Substitutions in a minibinder directed at bacterial phosphoglycerate mutase

The target is a bacterial protein annotated as phosphoglycerate mutase, and the sequence used may represent a single domain. Its site combines β-strands with neighbouring loops and helices. All structures and outcomes below come from a structural model and have not been verified by experiment.

Target sequence: MLDQPWVGSIRRVVSSGERKAIETAEILARHLRLAVEVRDRMHENDRSATGFLPPPEFEAVADQFFANPDSSIRGWERAIDAQHRIVSEVEGVLGANGADDIAFVGHGGVGTLLLLSLSGREISREADQPAGGGNYFAYDIGARRVVHGWRPIDGPAQRVDDQFS

Starting 67-residue binder, the first baseline: MKIIFISLDNFAETWRLKLSPRVAEELKRFLEEEGVDFEVKGDYIIIYAEDVDFAIEIEGDTLRIRR

Folding the sequences together gives this model.
Amino acid sequence: MLDQPWVGSIRRVVSSGERKAIETAEILARHLRLAVEVRDRMHENDRSATGFLPPPEFEAVADQFFANPDSSIRGWERAIDAQHRIVSEVEGVLGANGADDIAFVGHGGVGTLLLLSLSGREISREADQPAGGGNYFAYDIGARRVVHGWRPIDGPAQRVDDQFS
Amino acid sequence: MKIIFISLDNFAETWRLKLSPRVAEELKRFLEEEGVDFEVKGDYIIIYAEDVDFAIEIEGDTLRIRR
């Protein structure tokens, strides 16, 4: 993460309230001598209604969650509601921001929903991150354009000019 | 000006569960025995699951572990 080409431009680090997200945010913020700003509403999709599902069962429910974003699948928070929640939190941060580059540390489900909204795309599972976790995406606020979708955070350093289309 | 959005987990790996106090205590003991990472945050247990082979089914005050 810390050797990525975008790290040096970050002036704010904003995290969900969940411990693993805060720990990650603290690594980045400490390196940059920044404080971590916490937004509790950046939490992952609420799945309390099913309890914990192991990966095979989870995948089936997750497919329906993305395919039917305006329906509560097995009592889960609806995909459209989770999307609205993460978009509102990010917009709130941006509304108070001058021209600073911002790193958000969040979660895979709400992150994909945010990426879809920023892309102007319908909710679908096509934008889900690669397996294994540890990914990031980039969005240019001034251009109102997704720079790139999910990419590995611990992969080889990437050149920004090779990633624009 | 750019946004960088980082996630260390897949959609399947972080689970936020709101539980009654009775069920929560039983679940915490089970997770500790299995070596599964978790935290308590208010009325929620947040489970950081990797490579687990069980389900946790919750119906009111009933907790059932299925392997």

Each candidate is made from the baseline, the best design so far, and compared with it. Substituted residues always belong to the binder.

1. S7E/A49L. Ser7 lies against target His107 and Trp150 and hydrogen-bonds to the target backbone at Gly108, while Ala49 touches target Phe52. The pair is predicted to weaken binding. The model cannot place this candidate reliably. Glutamate may be too large for the serine's niche, but either substitution could be responsible.

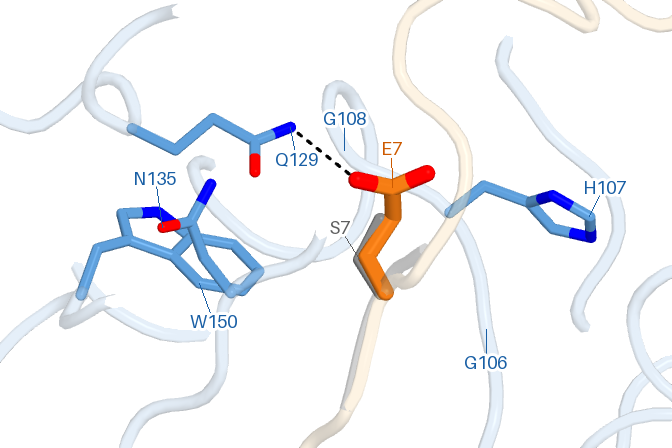
S7E near target His107, Gly108 and Trp150, with the old side chain gray, the new one orange and target residues blue. Throughout, dashed lines are the polar contacts of just the one model drawn; the text goes by what most predictions agree on, which may be fewer bonds.

2. L8K/F11P/A49G. Leu8 touches target Thr24, Phe11 sits among target residues including Phe58, Phe65 and Trp76, and Ala49 meets target Phe52. This combination is predicted to strengthen binding and becomes the baseline. Lys8 adds a salt bridge to target Asp154, Pro11 retains only a backbone hydrogen bond to target Arg47, and Gly49 grazes Phe52. The new charge pair or a stiffer loop may offset the lost aromatic packing, although the contributions cannot be separated.

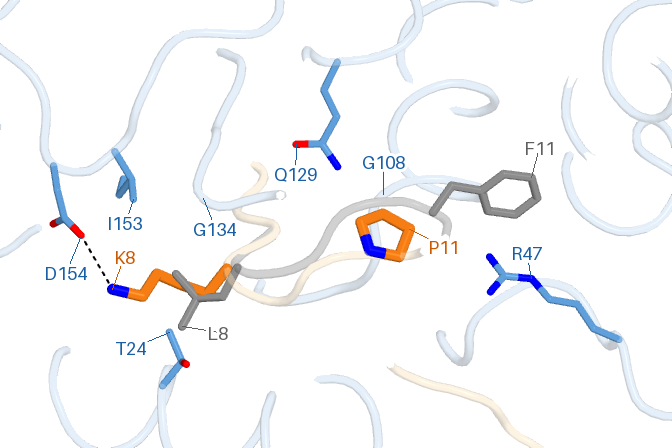
F11P and L8K with target Thr24, Arg47 and Asp154.

3. D53E. Asp53, in a loop, has no persistent target contact. Stronger binding is predicted, and Glu53 is carried forward. The longer side chain just reaches target Pro54, and binder Ile58 gains contact with target Gly51 as other contacts lapse. These small shifts do not clearly explain the gain.

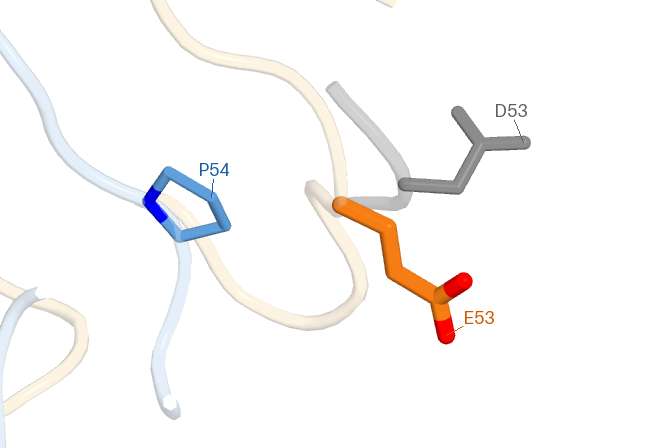
D53E beside target Pro54.

4. I47F. Ile47, on the binder's fourth strand, rests against target Phe52. The substitution is predicted to weaken binding. Phe47 still meets Phe52, but binder Tyr48 loses its packing on target Arg19, suggesting that the bulkier ring displaces its neighbour.

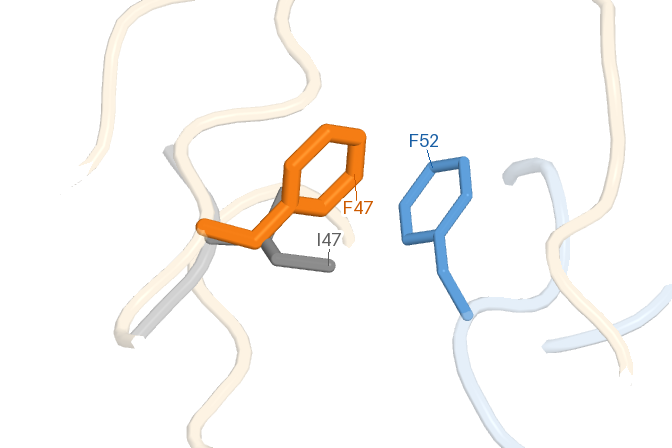
I47F beside target Phe52.

5. R16E. Arg16, on the second strand, lies against target His43. Reversing its charge is predicted to weaken binding sharply. Glu16 reaches target Lys20 but sits near the like charge of target Glu18. Repulsion probably shifts the binder, whose Trp15 leaves target Trp76 and whose Asp37 loses its salt bridge to target Arg19.

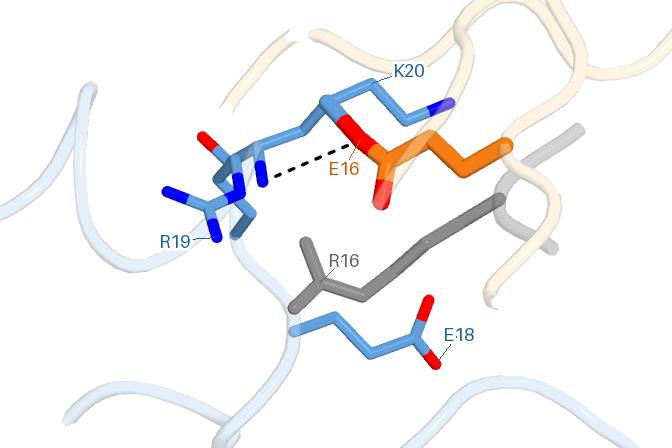
R16E near target Glu18, Arg19 and Lys20, with the old binder superposed on the new pose.

6. I3E/K8Q. Ile3 fits among target Leu94, Phe104, Tyr139 and Ile141, and Lys8 pairs with target Asp154. The model predicts weaker binding. Glu3 gives up side-chain contact with Leu94 and Tyr139, while Gln8 loses both the salt bridge and a backbone bond to target Gly134. Placing a charge in a hydrophobic pocket and removing an ion pair are both plausible costs.

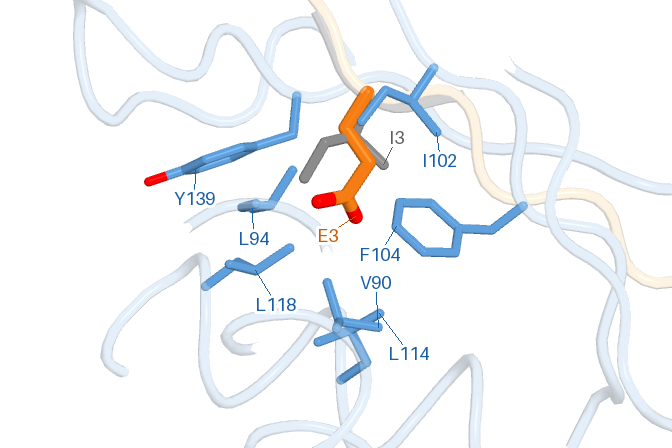
I3E among target Leu94, Phe104 and Tyr139.

7. E26K/T62D. Neither Glu26, in the helix, nor Thr62, on the sixth strand, touches the target consistently. Together the substitutions are predicted to strengthen binding, and both join the baseline. The new residues also stay clear of the target, though binder Leu17 regains contact with target Ser48. The contacts leave the gain largely unexplained, and an effect on the binder's own fold is possible.

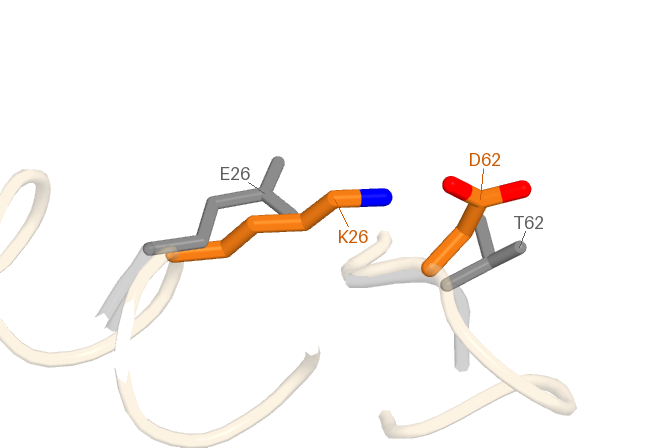
E26K and T62D, with no target residue close enough to draw.

8. V52P. Val52, in a binder loop, contacts target Phe52. Predicted binding is much weaker, and no dependable pose emerges. Proline restricts the backbone and lacks an amide hydrogen, so it may distort this loop.

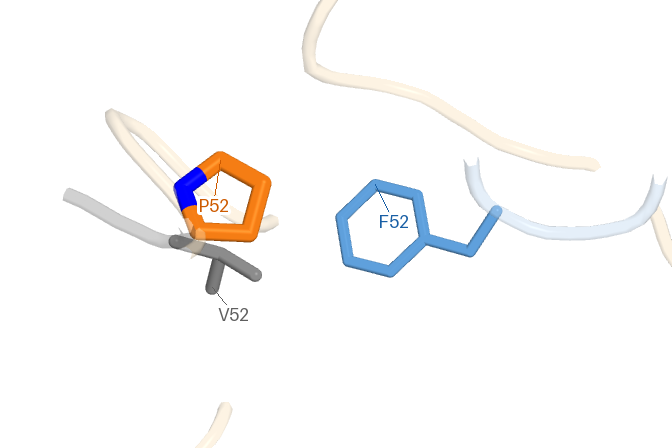
V52P beside target Phe52.

9. I3L/I47F/V52I. Ile3 contacts target Leu94, Phe104 and Ile141, while Ile47 and Val52 both meet target Phe52. The set is predicted to weaken binding greatly. All the new residues keep these partners and Leu3 adds target Tyr139, but binder Lys8 loses its backbone bond to target Gly134. Binder Tyr48 again leaves target Arg19, as with I47F alone, so Phe47 may account for part of the decline.

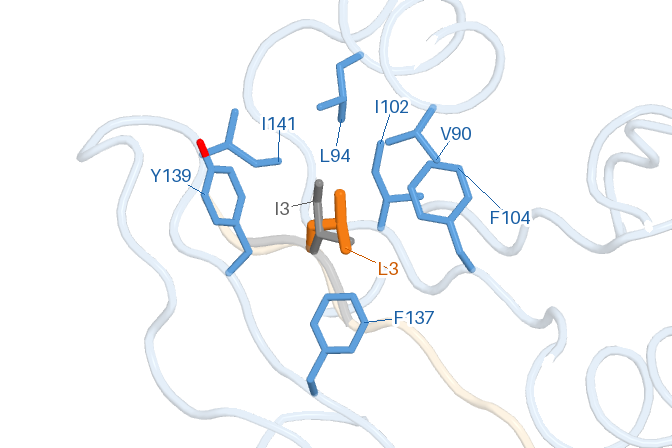
I3L among target Leu94, Phe104, Tyr139 and Ile141.

10. I4E/V52W. Ile4, on the first strand, nestles against target Trp6, Ala103, Tyr136 and Ala138, and Val52 touches target Phe52. A large loss of binding is predicted, and the binder's position becomes uncertain. Glutamate is ill suited to the nonpolar surroundings of position 4, and tryptophan may crowd the loop. Neither effect is isolated.

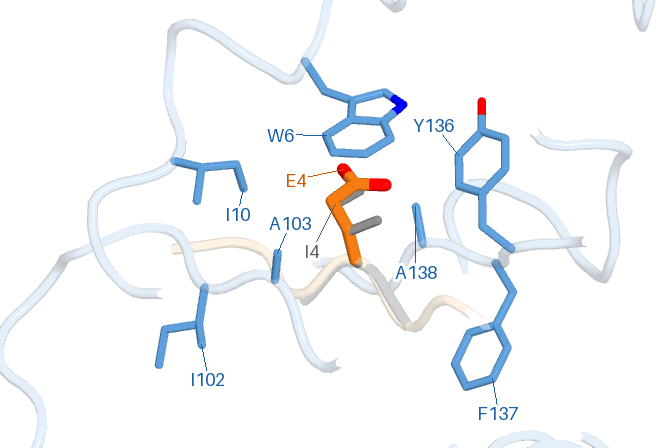
I4E among target Trp6, Ala103, Tyr136 and Ala138.

11. Y48D. Tyr48 lies along target Arg19 and Lys20. This candidate is predicted to bind more weakly. Asp48 forms a salt bridge with Lys20 but does not reach Arg19, and binder Ile47 loses target Phe52. An exposed ion pair apparently cannot replace the ring's broad contact with these long side chains.

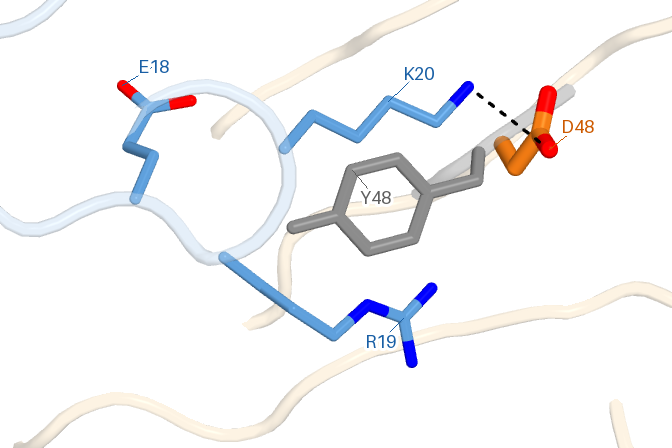
Y48D near target Arg19 and Lys20.

12. M1E/N10R/P11Q. Met1 touches target Ala99, Asp100 and Ile141, Asn10 meets target Gly132, and Pro11 bonds through its backbone to target Arg47. These changes are predicted to weaken binding markedly. Arg10 keeps its contact and Gln11 adds packing on target Phe58, Gly108 and Gly109. However, Glu1 leaves Asp100, and binder Lys8 loses its salt bridge to target Asp154. An acid near an acidic target loop, or a rearranged binder loop, could be the cause.

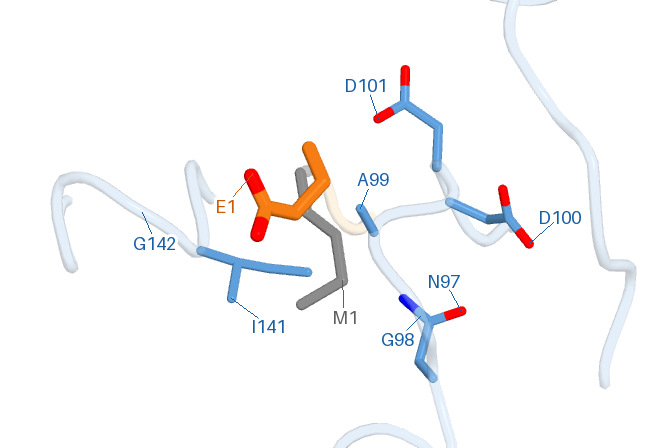
M1E near target Ala99, Asp100, Asp101 and Ile141.

13. Y48D/V52I. Tyr48 covers target Arg19 and Lys20, and Val52 adjoins target Phe52. Binding is predicted to weaken. Ile52 preserves its contact, while Asp48 again pairs with Lys20 and binder Ile47 again loses Phe52. The resemblance to Y48D alone points to removal of the tyrosine.

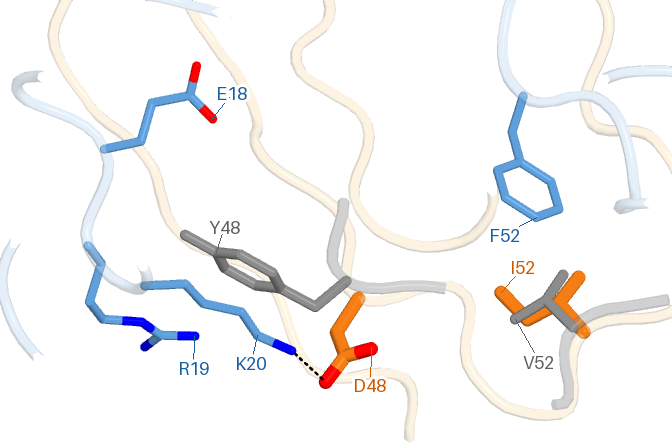
Y48D and V52I with target Arg19, Lys20 and Phe52.

14. V52I. Val52 sits against target Phe52. Predicted binding is essentially unchanged, and the baseline keeps valine. Ile52 makes the same contact, so the position seems to tolerate a slightly larger branched side chain without benefiting from it.

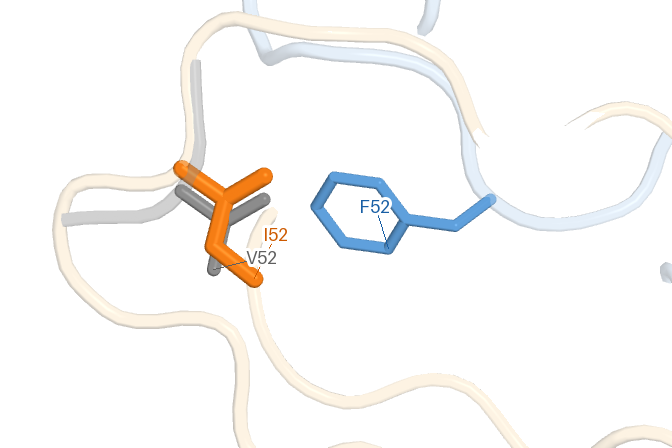
V52I beside target Phe52.

15. E39L. Glu39, on the third strand, lies against target Arg19 and hydrogen-bonds to its backbone. Leucine is predicted to weaken binding substantially. It keeps the packing but cannot make the hydrogen bond, and binder Lys8 and Pro11 lose their backbone bonds to target Gly134 and Arg47. The glutamate therefore probably helps position the binder as a whole.

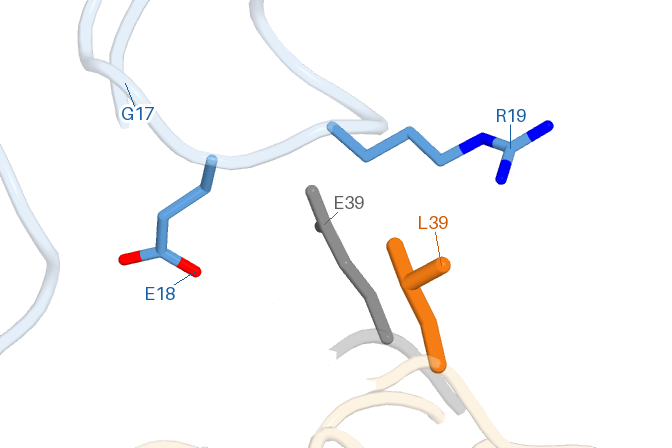
E39L near target Gly17, Glu18 and Arg19.

16. K2W/D9L/G49I. Lys2 makes backbone bonds to target Asp101 and Ile102, Asp9 hydrogen-bonds to target His107 while lying near target Glu18, and Gly49 brushes target Phe52. Far weaker binding is predicted. Trp2 adds contacts with target Ala138, Asp140 and Val147, Leu9 moves to target Thr24, and Ile49 presses against Phe52. Meanwhile, binder Ser7 loses its hold on target His107 and Gly108. Disturbing this polar network may outweigh the extra packing, though no single substitution can be blamed.

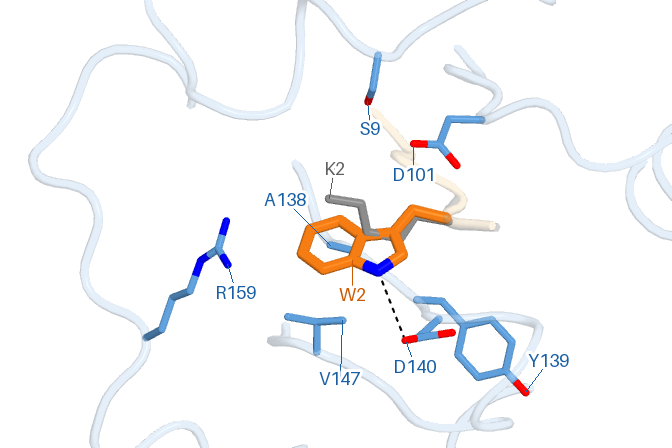
K2W near target Asp101, Ala138, Asp140 and Val147.

17. E59D. Glu59, on the fifth strand, makes no lasting target contact. The model predicts no appreciable change in binding, so the baseline stands. Asp59 keeps the charge and likewise stays away from the target.

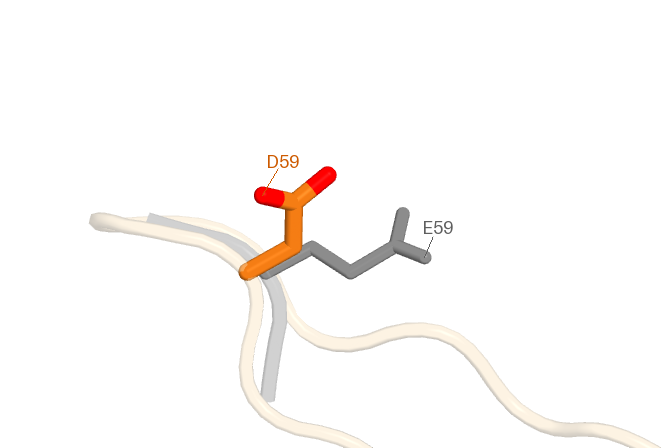
E59D, with no target residue near enough to draw.

The best design is candidate 7, which carries L8K/F11P/E26K/A49G/D53E/T62D. It is predicted to bind far more strongly than the starting design, and its interface is modelled with confidence.

Final sequence: MKIIFISKDNPAETWRLKLSPRVAEKLKRFLEEEGVDFEVKGDYIIIYGEDVEFAIEIEGDDLRIRR

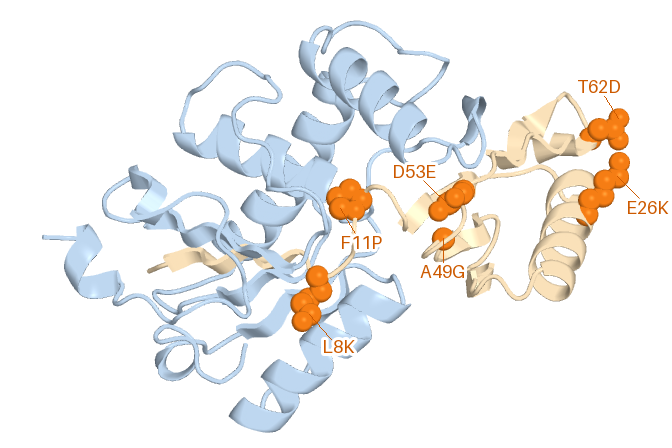
The final complex, with the target pale blue, the binder pale orange and side chains that differ from the start shown as orange spheres.

Against this target, the predictions favor a first binder strand that pairs its backbone with the target strands around Phe104 and Phe137 and presents hydrophobic side chains at positions 3 to 6. Next to it, they favor a small polar residue at 7, lysine at 8 facing target Asp154, and proline at 11, although these were varied only in combinations. Binder Trp15, never substituted, packs broadly around target Phe52, Phe58 and Trp76.

Around target Glu18, Arg19 and Lys20, the favored binder residues are arginine at 16, a hydrogen-bonding glutamate at 39 and tyrosine at 48. Target Phe52 is best served by branched aliphatic residues, with isoleucine at 47 and valine or isoleucine at 52. The predictions argue against acids at 16 and 48, leucine at 39, phenylalanine at 47, proline at 52 and, less certainly, acids in the hydrophobic part of the first strand. Added packing does not ensure stronger predicted binding, and changes at or beyond the edge of the interface can still improve it.